The target is 6-carboxytetrahydropterin synthase from Pedomonas, possibly a single domain of it.

Target sequence: MPYEITKSFLFDAAHQLASNVTPGHIYAGVHGHSFEAELAFAGEPDPETGWVKDLGEIDRILNAIRDQLDHKYLNEVPGLEKPTLENICAWIWNRVQPDLPELVRVTVRRGSFREACTYTGPIA

Starting antibody Fv (heavy chain H:, light chain L:, each numbered sequentially): VH: EVQLVESGGGLVQPGGSLRLSCAASGFTISDDSIHWVRQAPGKGLEWVASINPDLNLMYYADSVKGRFTISADTSKNTAYLQMNSLRAEDTAVYYCARELREPGSKRLYWGQGTLVTVSS VL: DIQMTQSPSSLSASVGDRVTITCRASQSINNYLAWYQQKPGKAPKLLIYSASSLESGVPSRFSGSRSGTDFTLTISSLQPEDFATYYCQQFYSKPLTFGQGTKVEIK

This is the structural model for those sequences.
């Protein structure tokens, strides 16, 4: 497809990945992060609107996704019991792609965008 | 066995209201999307509304925006269509339909339908 | 909105005939197209999804194909139970839209 439209949203969330610390260790606990999710949609511009996809519809769906993640403890979000970057990418993909089939990738970034995972859909 | 059973249809005067129900069994409605599709007597199929209960996203055909409201009660595994300000052109069999939310695999599985007649 | 132009609107055929019904989408819909069969007084029944995938329990005489924005439902050898109205439906974007239907009648 010759064009891609990208949309991003930010969310702040807490998570706990498996760690083994001694009982009573003061550093055991839940950690918060700022995340950016970027979604890319591919296609041809509509002759009448000039858009690949209606950005308002994309925003509506992405706001619903963000609302399920933002200010949440990700480990308690259904399907994110192990909230790695990889699993967050897949979780977002699985909830967006059915309604927006133009979706071609999801990128989730953490820590000033120095850590990222990109998912392009199920392996064939 | 997967089933969708519609209810709540009947005869109503123009300007009146009805609420249709779509009781689902054999699957959890929050995993999929639920659609209402109607068919006027002797006519083709017209999509009316849909709900994604997981994301709480609702969509409406232009012909019903502002008059119809789709909703779901996941604790009862039931979707609803509240129809207000009914008009004669809303007379149709109303089908509830399940959309599987599998990527690349979209399709509808239909209930039996319930008749709504809007007549003075 | 994506318009689905279905043809023919009706046809007459004999048992054993090969029947072809076509739908044209007004824009690219990828393979997001389904075919339904509807008998009088009954709900539509899924036959084909994703343009060419046969639904479980549907006889193999039914097949679907795609060429660009043109989609075809084929019944290789018409049976008495196949006399019905057939609809195509695009599943690419909302509003979901249907072809106007094709009534297949006994000759």
């Amino acid at each position: 497809m010759p064009y891609e439209i990208t949309k991003s949203f930010l969310f702040d969330a807490a998570h706990q990945l498996a760690s083994n610390v001694t009982p009573g260790h003061i550093y055991a606990g839940v950690h918060g992060h700022s995340f950016e999710a970027e979604l890319a949609f591919a296609g041809e511009p509509d002759p009448e609107t000039g858009w690949v996809k209606d950005l308002g519809e994309i925003d509506r769906i992405l706001n619903a996704i963000r609302d399920q993640l933002d200010h949440k403890y990700l480990n308690e979000v259904p399907g994110l019991e192990k909230p790695t970057l990889e699993n967050i990418c897949a979780w977002i993909w699985n909830r967006v792609q059915p309604d927006l089939p133009e979706l071609v990738r999801v990128t989730v970034r953490r820590g000033s965008f120095r850590e990222a995972c990109t998912y392009t859909g199920p392996i064939a | 066995e997967v089933q969708l059973v519609e209810s709540g249809g009947g005869l109503v005067q123009p300007g009146g209201s009805l609420r249709l129900s779509c009781a689902a069994s054999g699957f959890t409605i929050s995993d999929d999307s639920i659609h209402w599709v109607r068919q006027a007597p002797g006519k083709g199929l017209e999509w009316v509304a849909s709900i994604n209960p997981d994301l709480n996203l609702m969509y409406y055909a232009d012909s019903v925006k502002g008059r119809f409201t789709i909703s779901a009660d996941t604790s009862k595994n039931t979707a609803y269509l509240q129809m207000n300000s009914l008009r004669a052109e809303d007379t149709a069999v109303y089908y509830c339909a399940r959309e599987l939310r599998e990527p690349g695999s979209k399709r509808l599985y239909w209930g039996q339908g319930t008749l709504v007649t809007v007549s003075s | 909105d994506i318009q689905m132009t279905q043809s023919p609107s009706s046809l007459s055929a004999s048992v054993g005939d090969r029947v072809t019904i076509t739908c044209r989408a007004s824009q690219s819909i990828n393979n997001y197209l389904a075919w339904y069969q509807q008998k009088p007084g009954k709900a539509p029944k899924l036959l084909i999804y994703s343009a060419s995938s046969l639904e479980s329990g549907v006889p193999s005489r039914f097949s679907g194909s795609r060429s660009g924005t043109d989609f075809t439902l084929t019944i290789s050898s018409l049976q008495p139970e196949d006399f019905a109205t057939y609809y195509c439906q695009q599943f690419y974007s909302k509003p979901l839209t249907f072809g106007q239907g094709t009534k297949v009648e006994i000759k």

Every structure and outcome here is computed, and no experiment backs any statement about binding.

## Round 1: H:L57E, L:Y32F

H:Leu57 rests against target Arg60, Ile61 and Ala64, and L:Tyr32 against target Pro101. What happens if the first gains a charge and the second loses its hydroxyl?

Prediction: The variant ranks far worse, with no reliable binding arrangement. Glutamate may pay heavily for shedding water beside Ile61 and Ala64, though either mutation could be responsible.

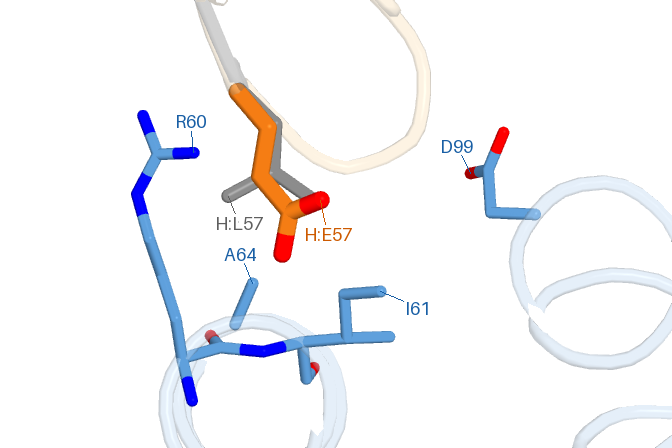
H:L57E near target Arg60, Ile61 and Ala64, with the old side chain gray, the new one orange and target residues blue. In every panel, a dashed line is a polar contact in that particular model; a bond that most other predictions lack is treated as absent in the text.

## Round 2: H:L55M, H:E99F, L:Y32N

H:Leu55 touches target Ile65, H:Glu99 sits near the like-charged target Asp99, and L:Tyr32 meets target Pro101. Is removing that repulsion worth changing two packing residues?

Prediction: Predicted affinity decreases sharply, and the placement becomes uncertain. Any electrostatic relief may be outweighed by phenylalanine's bulk or the loss of the ring at L:32.

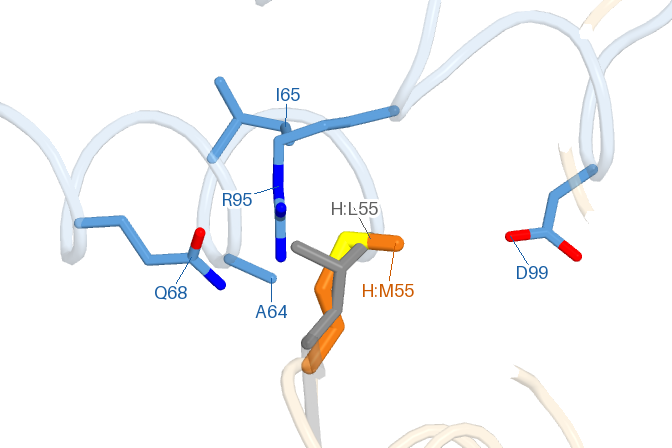
H:L55M beside target Ala64, Ile65 and Gln68.

## Round 3: H:L57Y, H:Y59I

H:Leu57 covers target Ile61 and Ala64, while H:Tyr59 hydrogen-bonds to target Glu57. Can the aromatic and aliphatic roles trade places?

Prediction: The swap ranks far worse and yields no dependable complex. Isoleucine cannot make that hydrogen bond, and tyrosine may crowd the target helix.

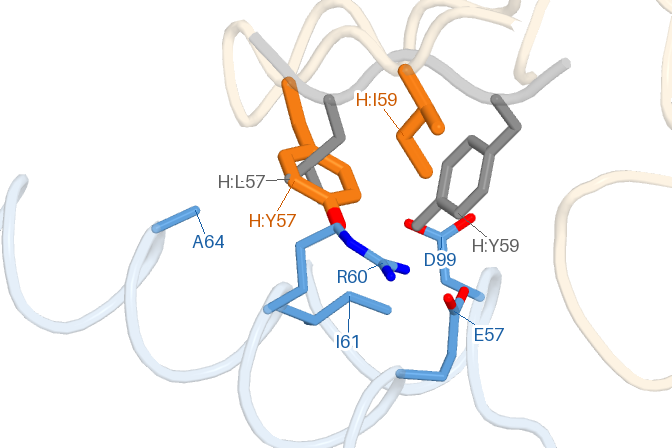
H:L57Y and H:Y59I with target Glu57, Arg60, Ile61 and Ala64.

## Round 4: L:Y32W, L:Y92D

Both tyrosines touch target Pro101, and L:Tyr92 also contacts and hydrogen-bonds to target Glu102. How do a larger ring and a small acid compare?

Prediction: The pair ranks better and becomes the best design so far. L:Trp32 keeps the proline contact, while L:Asp92 gains a salt bridge and backbone hydrogen bond with target Lys53. These plausibly offset its closeness to target Glu102 and the loss of L:Lys94's salt bridge to target Asp99.

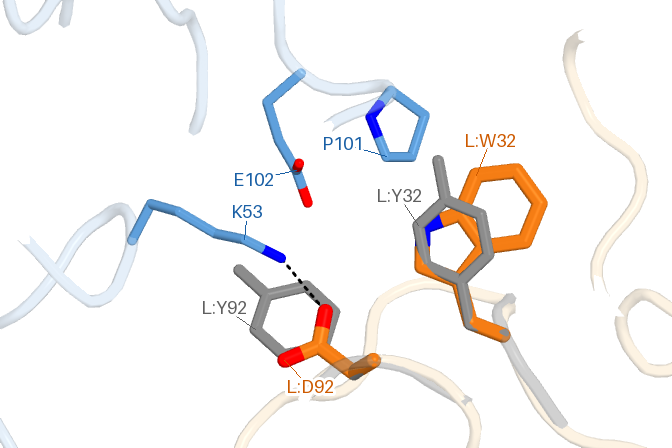
L:Y92D and L:Y32W with target Lys53, Pro101 and Glu102.

## Round 5: H:L57F, H:G104F

H:Leu57 lies against target Ile61 and Ala64, whereas H:Gly104 has no lasting contact. What do two phenylalanines bring?

Prediction: A large decrease in predicted affinity, without a credible docking position. Hydrophobicity alone may not suffice at H:57, or the CDR-H3 loop may need glycine's flexibility.

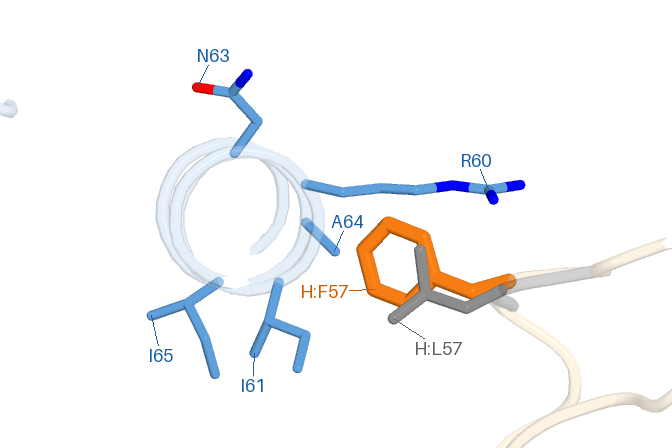
H:L57F against target Arg60, Ile61 and Ala64.

## Round 6: H:L55P, H:R101Y, L:W32F

H:Leu55 now touches target Ile65 and Arg95. H:Arg101 contacts target Pro98 and forms a salt bridge with target Asp99, and L:Trp32 meets target Pro101. How does this combination fare?

Prediction: It ranks far worse, and its position is unresolved. Tyrosine gives up the charge pairing, and proline may distort CDR-H2.

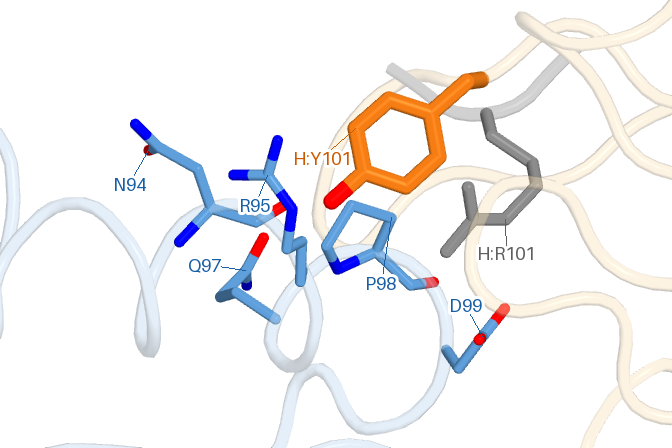
H:R101Y near target Arg95, Pro98 and Asp99.

## Round 7: H:L55Y, H:Y59F, L:D92E

H:Leu55 contacts target Ile65 and Arg95, H:Tyr59 hydrogen-bonds to target Glu57, and L:Asp92 pairs with target Lys53. What follows from one bulky substitution and two conservative ones?

Prediction: Modelled affinity decreases steeply, leaving no trustworthy structure. The missing hydroxyl at H:59 and crowding at H:55 are both plausible causes.

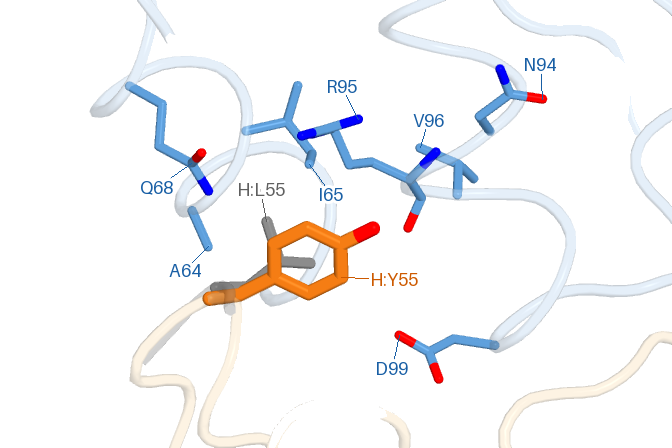
H:L55Y among target Ala64, Ile65, Gln68 and Arg95.

## Round 8: H:R101K, L:D92Y

H:Arg101 pairs with target Asp99, and L:Asp92 with target Lys53. Can lysine stand in for arginine while L:92 returns to tyrosine?

Prediction: This version ranks far worse, with no convincing fit. Tyrosine was accommodated at the start, so suspicion leans toward lysine, which keeps the charge but lacks arginine's flat, hydrogen-bonding guanidinium group.

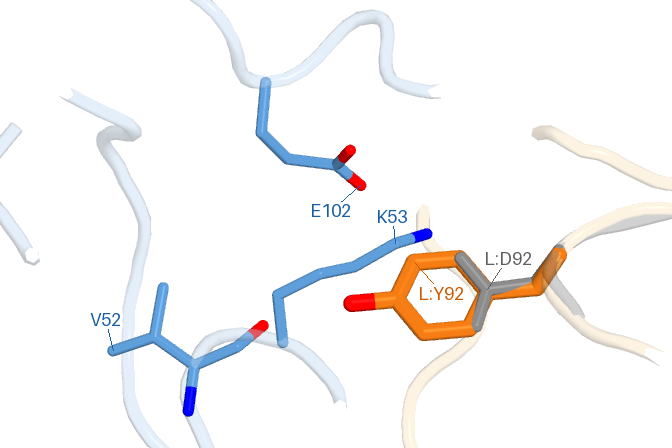
L:D92Y near target Val52, Lys53 and Glu102.

## Round 9: H:Y59F, H:K106Q

H:Tyr59 touches target Arg60 and hydrogen-bonds to target Glu57. H:Lys106 touches target Pro101 and bonds to the backbone of target Asp99. How much do a hydroxyl and a charge matter?

Prediction: Without them, predicted affinity decreases greatly and no arrangement is well supported. Phenylalanine cannot bond to Glu57, but this round cannot separate that loss from the glutamine's effect.

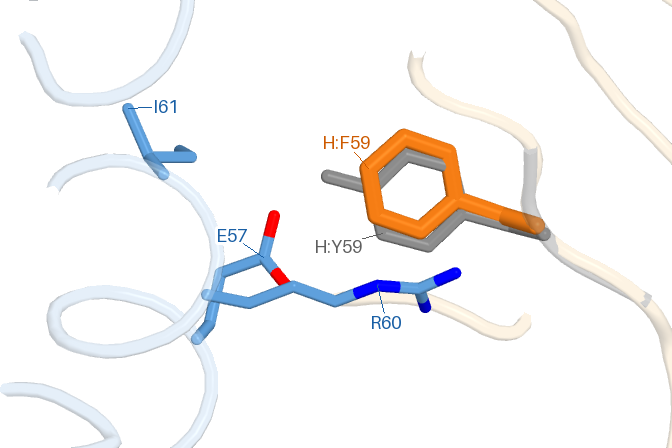
H:Y59F beside target Glu57, Arg60 and Ile61.

## Round 10: H:L55Q, H:E99R, L:D92W

H:Leu55 meets target Ile65 and Arg95, H:Glu99 is near target Asp99, and L:Asp92 pairs with target Lys53. What comes of a polar residue, a charge reversal and a large ring together?

Prediction: The trio ranks far worse and cannot be placed reliably. Arginine could in principle attract Asp99, but glutamine may be a poor partner for Ile65, and tryptophan forfeits the Lys53 salt bridge.

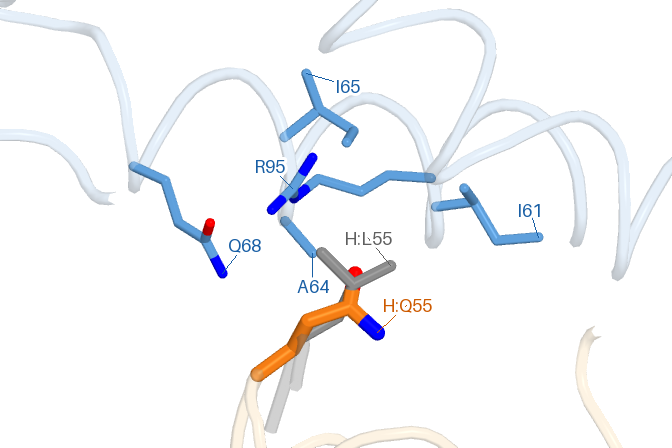
H:L55Q near target Ala64, Ile65, Gln68 and Arg95.

## Round 11: H:D54E, H:K106Q, L:K94R

H:Asp54 forms a salt bridge with target Arg95 and a backbone hydrogen bond with target Gln68. H:Lys106 contacts target Asp99 and Pro101, and L:Lys94 only grazes target Glu57. What if two charges reach farther and a third is neutralized?

Prediction: Predicted affinity increases, and all three mutations are carried forward. H:Glu54 keeps both bonds and also lies against Arg95. H:Gln106 hydrogen-bonds to target Gln97 and the backbone of target Pro98, while L:Arg94 bridges to Glu57 and Asp99. Longer reach probably helps, though the credit is shared. Since glutamine is accommodated here, H:Y59F looks the likelier culprit in round 9.

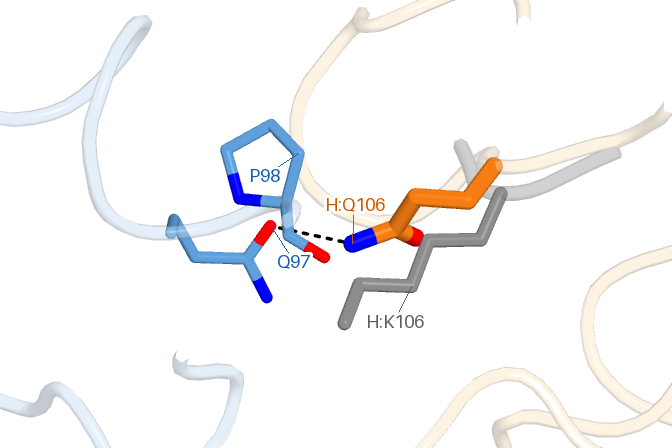
H:K106Q with target Gln97 and Pro98.

## Round 12: H:L57E, L:S93W

H:Leu57 sits against target Arg60, Ile61 and Ala64, and L:Ser93 just brushes target Lys53. How does glutamate do in this background, accompanied by tryptophan?

Prediction: It ranks far worse, with no settled binding mode. The echo of round 1 suggests that nearby Arg60 does not compensate for a charge on this nonpolar patch, although tryptophan may also clash.

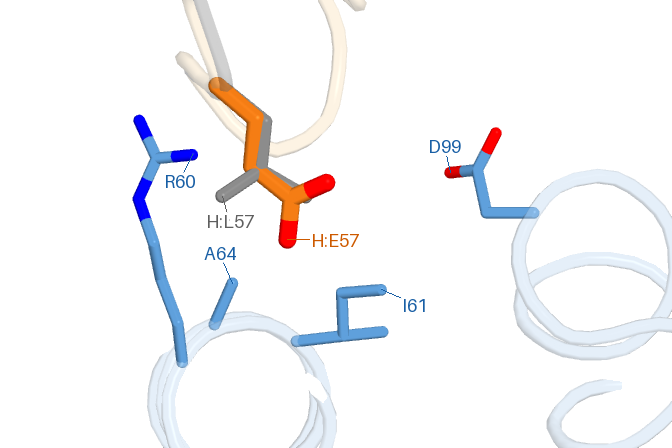
H:L57E facing target Arg60, Ile61 and Ala64.

## Round 13: H:E54D, L:D92Y

H:Glu54 engages target Gln68 and Arg95. L:Asp92 retains its backbone hydrogen bond with target Lys53 and remains near target Glu102. What does restoring both original residues do?

Prediction: The reversion ranks worse. H:Asp54 keeps its bonds but loses the packing against Arg95, and H:Gln106 loses its bond to target Gln97. L:Tyr92 leaves Lys53 for target Pro101 and Glu102. The shorter acid may be the cost, but it is not tested alone.

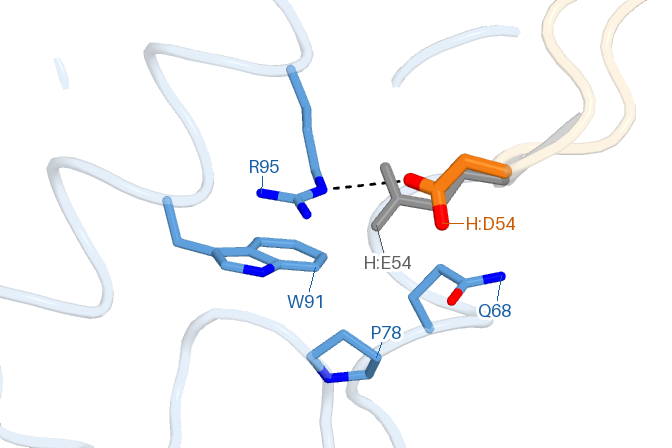
H:E54D with target Gln68, Trp91 and Arg95.

## Round 14: H:S105R, L:L96Y

Neither H:Ser105 nor L:Leu96 has a persistent target contact. What happens when both grow?

Prediction: Computed affinity decreases drastically, and the docking is uncertain. The contacts do not explain this; the larger residues might disturb the antibody's own loops.

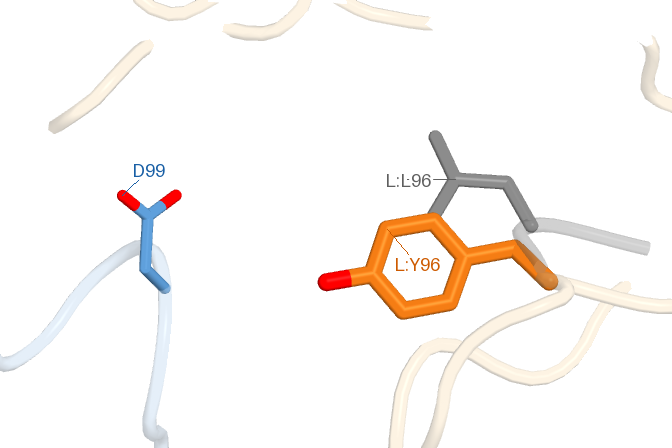
L:L96Y near target Asp99.

## Round 15: H:Y59E, L:F91W

H:Tyr59 touches and hydrogen-bonds to target Glu57, while L:Phe91 skims target Pro98 and Pro101. How are an acid and a broader ring received?

Prediction: They rank far worse, without a reliable complex. Glutamate would face a like charge where tyrosine offered a hydrogen bond, and tryptophan may lack room.

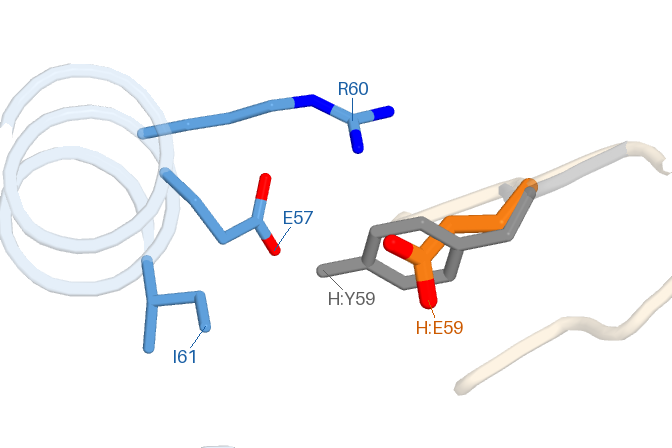
H:Y59E beside target Glu57, Arg60 and Ile61.

## Round 16: H:L57Y, H:R101G

H:Leu57 covers target Ile61 and Ala64. H:Arg101 engages the target's Arg95 backbone, Pro98 and Asp99. What results from enlarging one side chain and removing the other?

Prediction: Expected affinity decreases severely, with no well-defined placement. Glycine surrenders all of arginine's side-chain contacts, and a ring at H:57 may again be too bulky.

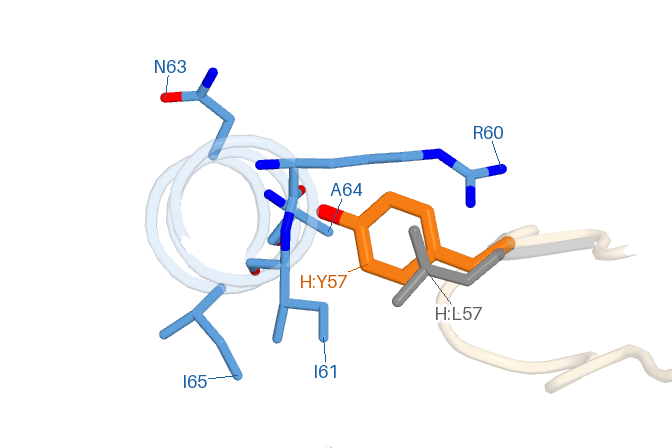
H:L57Y against target Arg60, Ile61 and Ala64.

## Round 17: L:W32Y, L:D92F

L:Trp32 touches target Pro101, and L:Asp92 hydrogen-bonds through backbone to target Lys53 while lying near target Glu102. How do tyrosine and phenylalanine compare with them?

Prediction: The variant ranks better and replaces the best design so far. L:Tyr32 keeps the proline contact and hydrogen-bonds to target Gln97, which H:Gln106 releases. L:Phe92 also rests against Pro101. Flanking the proline with rings while removing an acid near Glu102 plausibly outweighs the lost Lys53 bond.

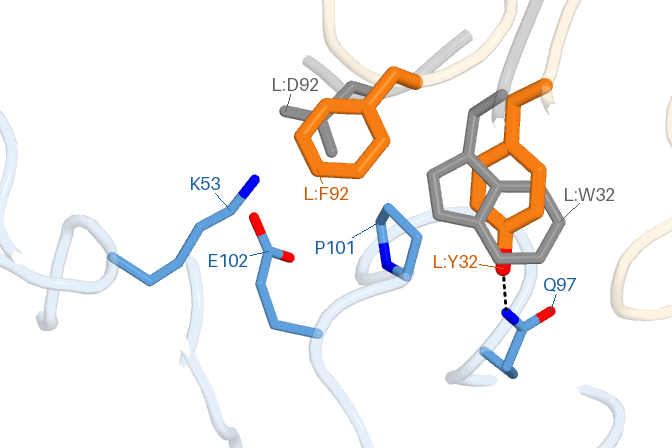
L:D92F and L:W32Y with target Lys53, Gln97, Pro101 and Glu102.

## What the predictions favor

The round 17 design is the overall best. It carries H:D54E, H:K106Q, L:Y92F and L:K94R and ranks far better than the start, with moderate confidence in its predicted interface.

Final sequence: VH: EVQLVESGGGLVQPGGSLRLSCAASGFTISDDSIHWVRQAPGKGLEWVASINPELNLMYYADSVKGRFTISADTSKNTAYLQMNSLRAEDTAVYYCARELREPGSQRLYWGQGTLVTVSS VL: DIQMTQSPSSLSASVGDRVTITCRASQSINNYLAWYQQKPGKAPKLLIYSASSLESGVPSRFSGSRSGTDFTLTISSLQPEDFATYYCQQFFSRPLTFGQGTKVEIK

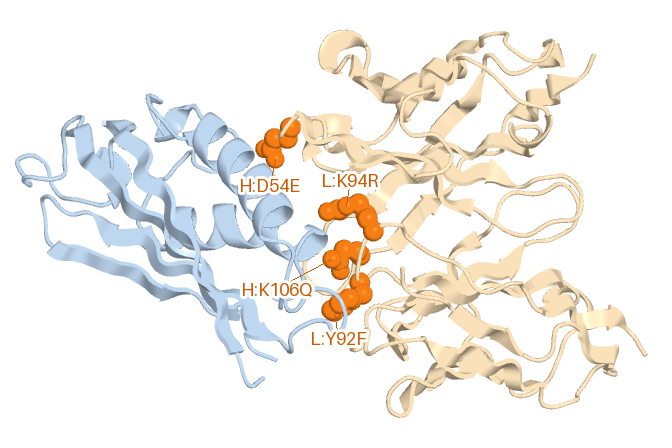
The final complex, with the target pale blue, the binder pale orange and side chains that differ from the start as orange spheres.

Along the target helix from Glu57 to Gln68, the predictions favor leucines at H:55 and H:57 covering Ile61, Ala64 and Ile65, and tyrosine at H:59 bonding to Glu57. Around the target's charges, they favor long, complementary side chains: H:Glu54 for Arg95 and L:Arg94 for Asp99.

The target's stretch from Trp93 to Pro101 takes both packing and hydrogen bonds. H:Arg101 and H:Gln106 bond to its backbone and lie against Pro98, H:Pro103 and H:Gly104 fit against Gln97, and L:Tyr32 and L:Phe92 flank Pro101.

The predictions argue against charges or rings at H:57, losing the H:59 hydroxyl, replacing H:Leu55 or H:Arg101, and adding bulk where there is little contact. Every round combines mutations, so these preferences remain inferences.